Scientist: Our target is the anti-sigma F factor antagonist from Bacillota, a regulator of sporulation, and the binder is an antibody Fv.

The target sequence is MLLETEKVDNSLIVKIKGELDLLTAETFRNLVERAITAEKAQHLILDLEHVDFIDSSGLGVILGRYRRIREQGGNMAIVGVKPHVKRVLELAGILGIVKVYHQTEQALQEVN

The starting antibody is VH: EVQLVQSGAEVKKPGASVKVSCKASGYTFTDYQMYWVRQAPGQGLEWIGEIMPALDLKNFNEKFKSRATLTVDTSTSTAYLELSSLRSEDTAVYYCARSPPGLYWGQGTLVTVSS VL: DIQMTQSPSSLSASVGDRVTITCKASQNIDSSLAWFQQKPGKAPKGLIRSASTLYSGVPSRFSGSGSGTDFTLTISSLQPEDFATYYCQQYYDIPATFGQGTKVEIK

Predicted complex (target, then binder):
Amino acid sequence: MLLETEKVDNSLIVKIKGELDLLTAETFRNLVERAITAEKAQHLILDLEHVDFIDSSGLGVILGRYRRIREQGGNMAIVGVKPHVKRVLELAGILGIVKVYHQTEQALQEVN
Amino acid sequence: EVQLVQSGAEVKKPGASVKVSCKASGYTFTDYQMYWVRQAPGQGLEWIGEIMPALDLKNFNEKFKSRATLTVDTSTSTAYLELSSLRSEDTAVYYCARSPPGLYWGQGTLVTVSS
Amino acid sequence: DIQMTQSPSSLSASVGDRVTITCKASQNIDSSLAWFQQKPGKAPKGLIRSASTLYSGVPSRFSGSGSGTDFTLTISSLQPEDFATYYCQQYYDIPATFGQGTKVEIK
């Protein structure tokens, strides 16, 4: 798993490459939490375009980040997702509470 | 060590159903996805579907969706594939496999459908 | 469905040879590709995920490369235990389709 972060205005953009699964979920949670705190970000944008695989641990940590952001009055969005992963997010009910956009600029507008 | 041990060979008539079991050991069953693949004699591999035991979430190849049922019993760490309305072209070796993709496979279960 | 086409369908090689197997996807699958080895009468065994990531315990003579539509499995120095059929599988979209296999035989 590779993880990159960038703050744009009040939003933290997190780009993930590889797997979001049992082996990587806790690292993802800790890195995102540190970045939100250090950058004082209000909103979270996940770029999942290059995520090859997600399991129940990955789903749990995405939901955990959603709740964390909502507790501070922020919004969360997803930018890019492969069709298999998108199907899993849909069946897990995540796409009912977090919207997917094709471009980061759209997601930035929608979370603010 | 991770092991996936499948139920024994089955001989069925057209129109019947078969239920293949896959007992997992050596890991926390609910932490990983299980998926099912079949291989007809002398042919390649065909993906049937997958299940996430922790959430009971299922995805199917549309070819099988109307006839295939995927279930788990977390108390016995066992996954099940049930295939109904069997036809002769369903004759194959059926494999369970664990995520990540393709690392761990069961030994296979031969299902023979003949009249 | 995403079609996966392997080539060659079979090849003959000697111990120590460098073997290259290709897999082509009918559409862009990014790097969502795995490679498997299968010996007669046995279940497949995973070698590579994400196009190039070796599973733990897989010998370093195996390597994978590619992204998009064109992928390669390379065995740098073929060993006696490597004579088998090799399959690729995409997991970019459902159903997670397989290539038709490449049989590697002893010369």

Where does it sit?

Colleague: Across target loops bearing Glu19, Leu22 and His50 to Asp55, and a mostly helical patch comprising Leu59 and residues from Lys82 to Ala92. Numbering runs sequentially along each chain, without an antibody scheme. All structures and binding effects here are computed, not measured.

Scientist: With the starting design as the incumbent, what does heavy-chain Q33A do? Gln33, in CDR-H1, packs against target Phe53 and hydrogen-bonds to the backbone of Ile54.

Colleague: It is predicted to weaken binding. Ala33 makes no lasting contact, probably because a methyl group lacks both the reach and the polar end that this loop calls for.

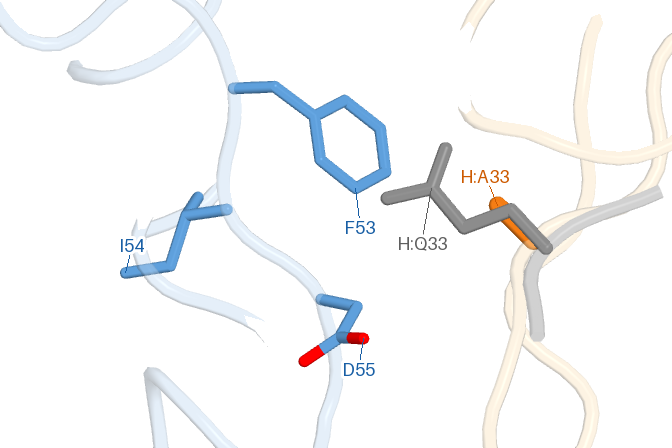
Heavy-chain Q33A beside target Phe53, Ile54 and Asp55, with the old side chain gray, the new one orange and target residues blue. In every panel, a dashed line is a polar contact in that particular model; some don't hold up in repeat predictions, and the text doesn't count them.

Scientist: What about heavy-chain L57F, in CDR-H2? Leu57 rests against target Leu91 and Ala92.

Colleague: The modelled interface deteriorates sharply. Phe57 keeps those partners, and contacts even appear elsewhere, including heavy-chain Thr30 with target Ser56, so the contacts don't explain the result. Perhaps the rigid ring fits this helix less comfortably.

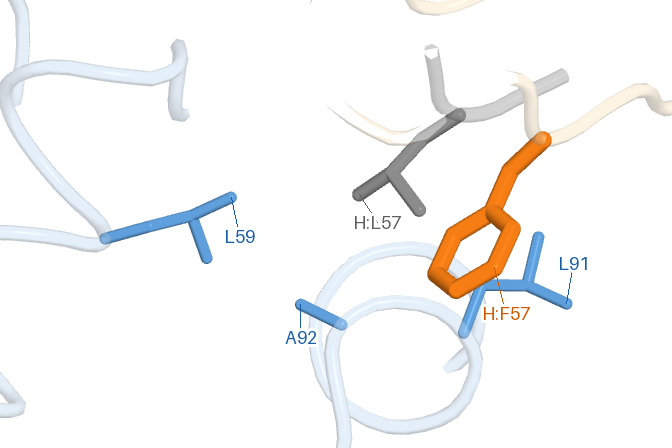
Heavy-chain L57F with target Leu59, Leu91 and Ala92.

Scientist: In CDR-L1, Ser32 hydrogen-bonds to target Asp52 and Lys82. How does light-chain S32N fare?

Colleague: It is predicted to bind much worse. Asn32 still bonds to Lys82 but merely packs against Asp52, and light-chain Asp30 loses its hydrogen bond to target His50. The larger side chain may disturb a tight polar network.

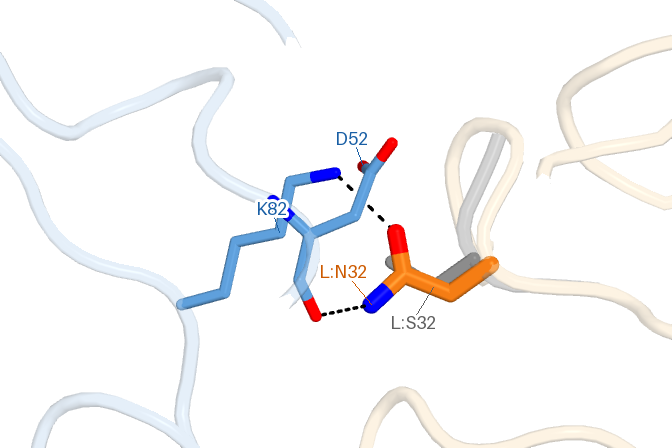
Light-chain S32N with target Asp52 and Lys82.

Scientist: And light-chain D30H? Asp30 forms a salt bridge with target Lys82 and bonds to His50, though it lies near the like-charged Asp52.

Colleague: That is predicted to impair binding severely, and the antibody has no reliable placement. Histidine removes the negative charge, which suggests that pairing with Lys82 outweighs any repulsion from Asp52.

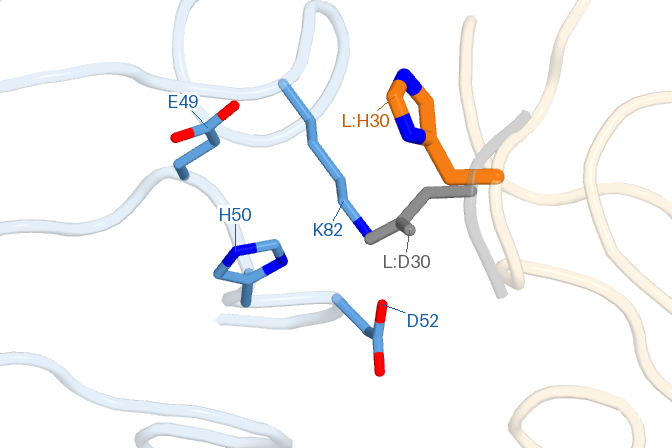
Light-chain D30H with target Glu49, His50, Asp52 and Lys82.

Scientist: Suppose heavy-chain Q33N and M52L come together. Gln33 holds the target's Phe53 and Ile54, while Met52, in CDR-H2, lies against Asp55, Leu59 and Val88.

Colleague: The pair is predicted to destabilize the complex. Asn33 keeps the Ile54 bond but packs on Asp55 instead of Phe53, and Leu52 only grazes Ser56, Leu59 and Val88. Both side chains are shorter, so lost reach is plausible, but their effects can't be separated.

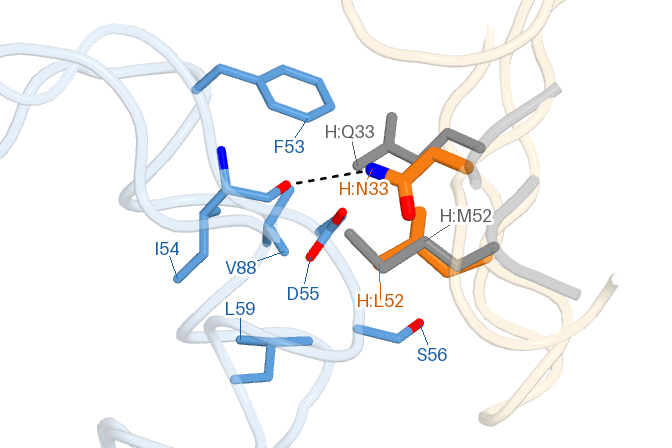
Heavy-chain Q33N and M52L with target Phe53, Ile54, Asp55, Ser56, Leu59 and Val88.

Scientist: What if light-chain S32R replaces the serine bonded to target Asp52 and Lys82?

Colleague: Predicted binding is far worse, with no dependable pose. Arginine could in principle pair with Asp52, but it is probably too bulky here and brings positive charge close to Lys82.

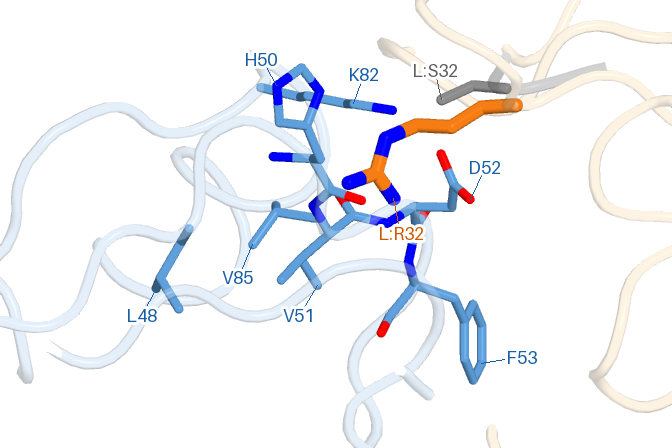
Light-chain S32R, laid onto the earlier design's pose, with target Leu48, His50, Val51, Asp52, Phe53, Lys82 and Val85.

Scientist: In CDR-L3, Tyr91 packs against target Asp52, with a backbone hydrogen bond to His84. What does light-chain Y91R give?

Colleague: It is predicted to weaken binding greatly. Arg91 only brushes His84, and heavy-chain Asn59 loses its bond to target Arg87. The aromatic ring probably provides support that a flexible, charged side chain cannot.

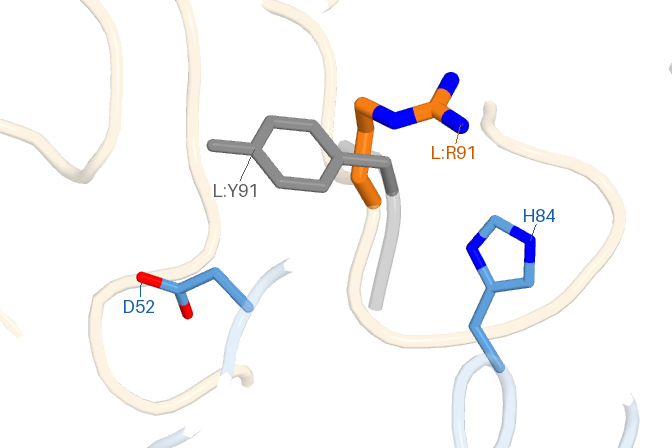
Light-chain Y91R with target Asp52 and His84.

Scientist: How about heavy-chain M52A, at the methionine touching target Asp55, Leu59 and Val88?

Colleague: The modelled interface deteriorates badly, and the pose becomes uncertain. Alanine likely leaves the hydrophobic patch at Leu59 and Val88 unfilled, consistent with leucine's scant contact there.

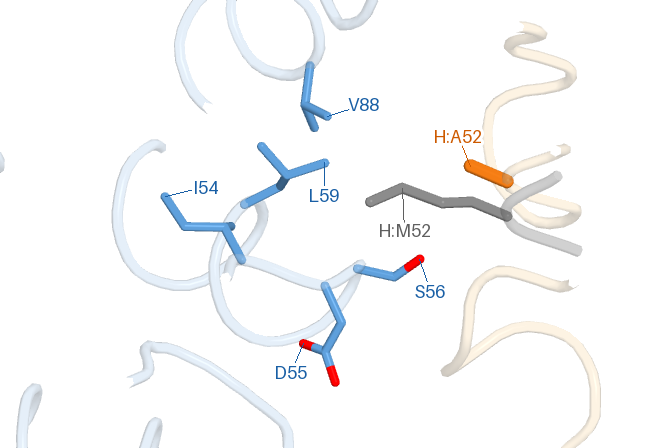
Heavy-chain M52A with target Ile54, Asp55, Ser56, Leu59 and Val88.

Scientist: Does light-chain S32D suit the spot where serine bonds to target Asp52 and Lys82?

Colleague: It is predicted to bind worse. Asp32 gains a salt bridge with Lys82 but presses against the like-charged Asp52, and light-chain Ser50 loses its bond to target Glu19. Neutral, positive and negative replacements all trail serine, so its small size probably matters.

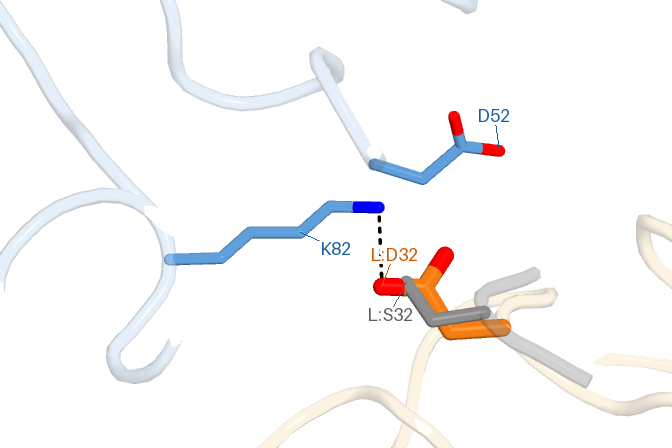
Light-chain S32D with target Asp52 and Lys82.

Scientist: Pro101, in CDR-H3, has no steady contact with the target. What happens with heavy-chain P101S?

Colleague: The modelled interface improves, and this variant becomes the incumbent. Ser101 makes no lasting contact either, but neighbouring heavy-chain Pro100 now packs against target Phe53. Removing proline's backbone constraint may let the loop settle closer.

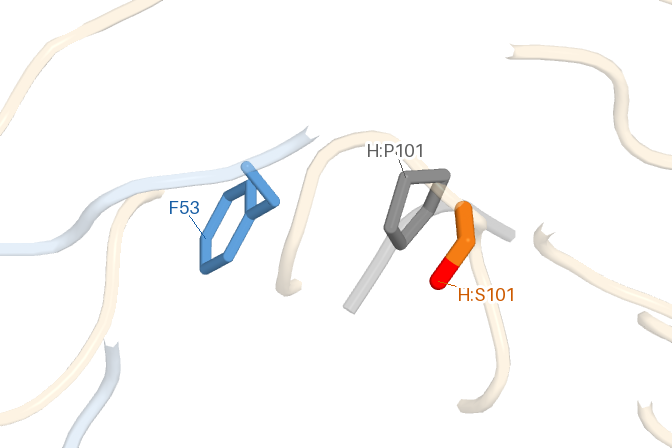
Heavy-chain P101S with target Phe53.

Scientist: On that background, what does heavy-chain P100R do to the position touching target Phe53?

Colleague: It is predicted to strengthen binding, so it is carried forward too. Arg100 keeps the packing and adds a salt bridge with target Glu19, while heavy-chain Met52 packs on target Val88. Arginine plausibly suits this spot because its stem can lie along the ring while its tip reaches the acid.

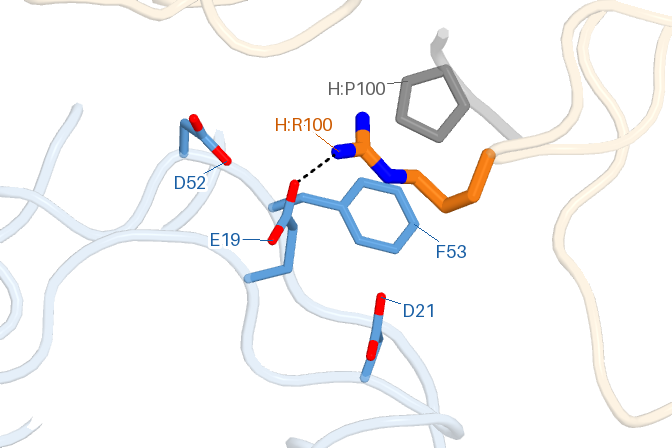
Heavy-chain P100R, with the old binder laid onto the new pose, near target Glu19, Asp21, Asp52 and Phe53.

Scientist: Consider light-chain S32N with Y92K. In the incumbent, Ser32 bonds to target Lys82, and Tyr92 packs against Lys82 and Pro83, its backbone bonding to that of His84.

Colleague: Together they are predicted to destabilize the complex severely, leaving no trustworthy pose. Lys92 could repel target Lys82, but S32N alone already fared much worse earlier, so the lysine's share is unknown.

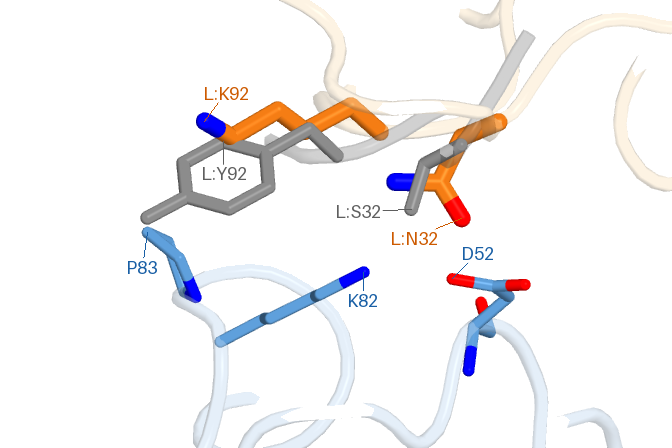
Light-chain Y92K and S32N with target Asp52, Lys82 and Pro83.

Scientist: And heavy-chain Y32V, in CDR-H1, where tyrosine leans on target Leu22?

Colleague: That is predicted to impair binding. Val32 has no stable contact, and heavy-chain Arg100 loses its bridge to target Glu19. Valine seems too short to reach Leu22, and the ring may also help position CDR-H3.

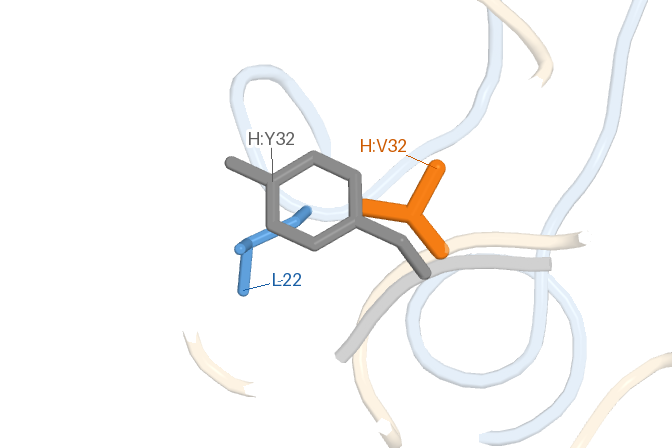
Heavy-chain Y32V with target Leu22.

Scientist: What of heavy-chain L103S with light-chain S31N? Leu103, in CDR-H3, makes no steady target contact, and Ser31, in CDR-L1, only skims target Asp52 and Lys82.

Colleague: This variant is predicted to bind better and becomes the incumbent. Asn31 hydrogen-bonds to Lys82, while Ser103 has no lasting contact. Light-chain Tyr91 gains a bond to target Asp52, though light-chain Ser50 loses its bond to Glu19. Asparagine's longer reach may help, but neither substitution appears alone, so neither can take the credit.

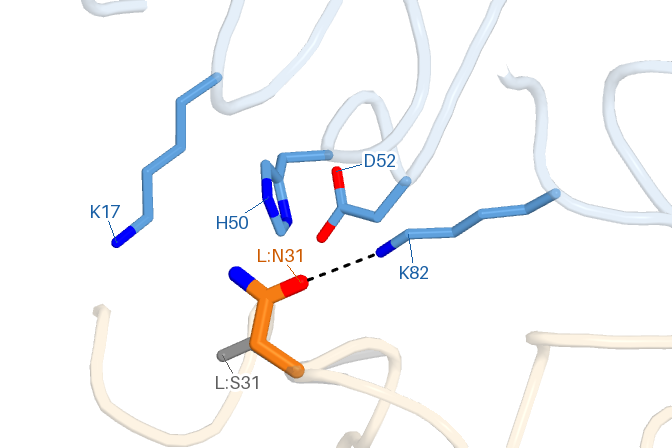
Light-chain S31N with target Lys17, His50, Asp52 and Lys82.

Scientist: Ile94, in CDR-L3, packs against target His84 and Arg87. How does light-chain I94F compare?

Colleague: The modelled interface deteriorates. Phe94 keeps Arg87 but loses His84, while heavy-chain Asn59 and Arg100 gain packing on target Leu91 and Asp21, respectively. Those gains apparently don't make up for isoleucine's fit against His84.

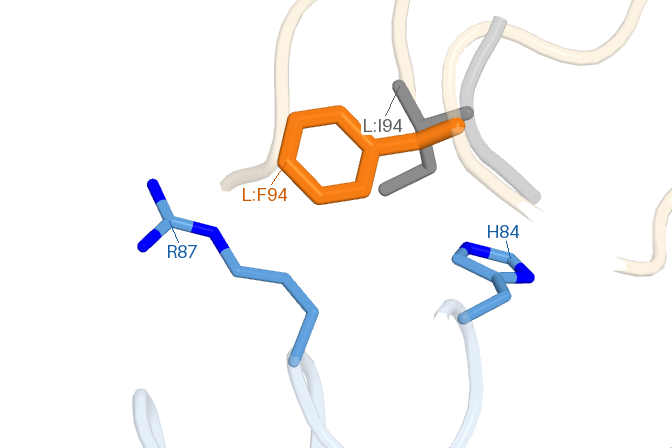
Light-chain I94F with target His84 and Arg87.

Scientist: And heavy-chain L57R, at the leucine against target Leu91 and Ala92?

Colleague: It is predicted to weaken binding drastically, and no convincing pose emerges. A charge likely suits this nonpolar patch poorly. Since phenylalanine also fares badly, leucine's size and shape probably matter as well.

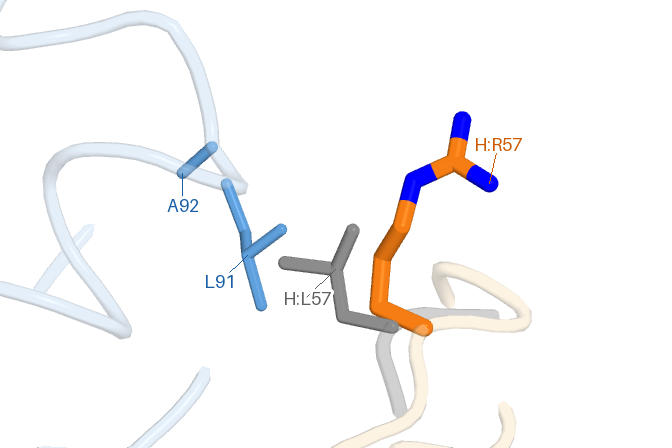
Heavy-chain L57R, laid onto the earlier design's pose, with target Leu91 and Ala92.

Scientist: Which design is best overall?

Colleague: The one with heavy-chain P100R, P101S and L103S and light-chain S31N. It is predicted to bind far better than the start, with a confidently modelled interface.

Its sequence is VH: EVQLVQSGAEVKKPGASVKVSCKASGYTFTDYQMYWVRQAPGQGLEWIGEIMPALDLKNFNEKFKSRATLTVDTSTSTAYLELSSLRSEDTAVYYCARSRSGSYWGQGTLVTVSS VL: DIQMTQSPSSLSASVGDRVTITCKASQNIDNSLAWFQQKPGKAPKGLIRSASTLYSGVPSRFSGSGSGTDFTLTISSLQPEDFATYYCQQYYDIPATFGQGTKVEIK

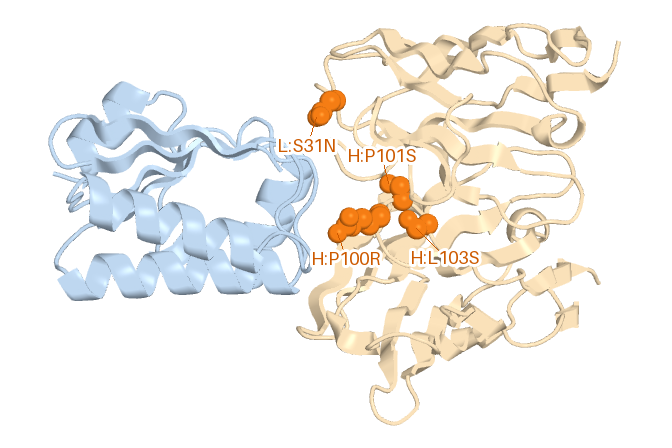
The whole final complex, with the target pale blue, the binder pale orange and side chains that differ from the start as orange spheres.

Scientist: So what does this target want from a binder?

Colleague: On the heavy chain, the predictions favor Met52 reaching toward target Leu59, Leu57 against Leu91 and Ala92, Tyr32 on Leu22, and Gln33 spanning Phe53 and the Ile54 backbone. They also prefer arginine and serine to the prolines at 100 and 101, although Arg100's bridge to Glu19 is not a steady feature of the final model.

On the light chain, they favor an acid at 30 and a small polar residue at 32 around target Lys82, possibly helped by Asn31. Tyr91, Tyr92 and Ile94 cover the target's Asp52 and the Lys82 to Arg87 region. They disfavor shortening the heavy-chain side chains that reach the target, enlarging heavy-chain Leu57 or light-chain Ser32 and Ile94, and replacing light-chain Asp30 with histidine or Tyr91 with arginine. A new salt bridge or extra packing seems worthwhile only when the surrounding fit survives.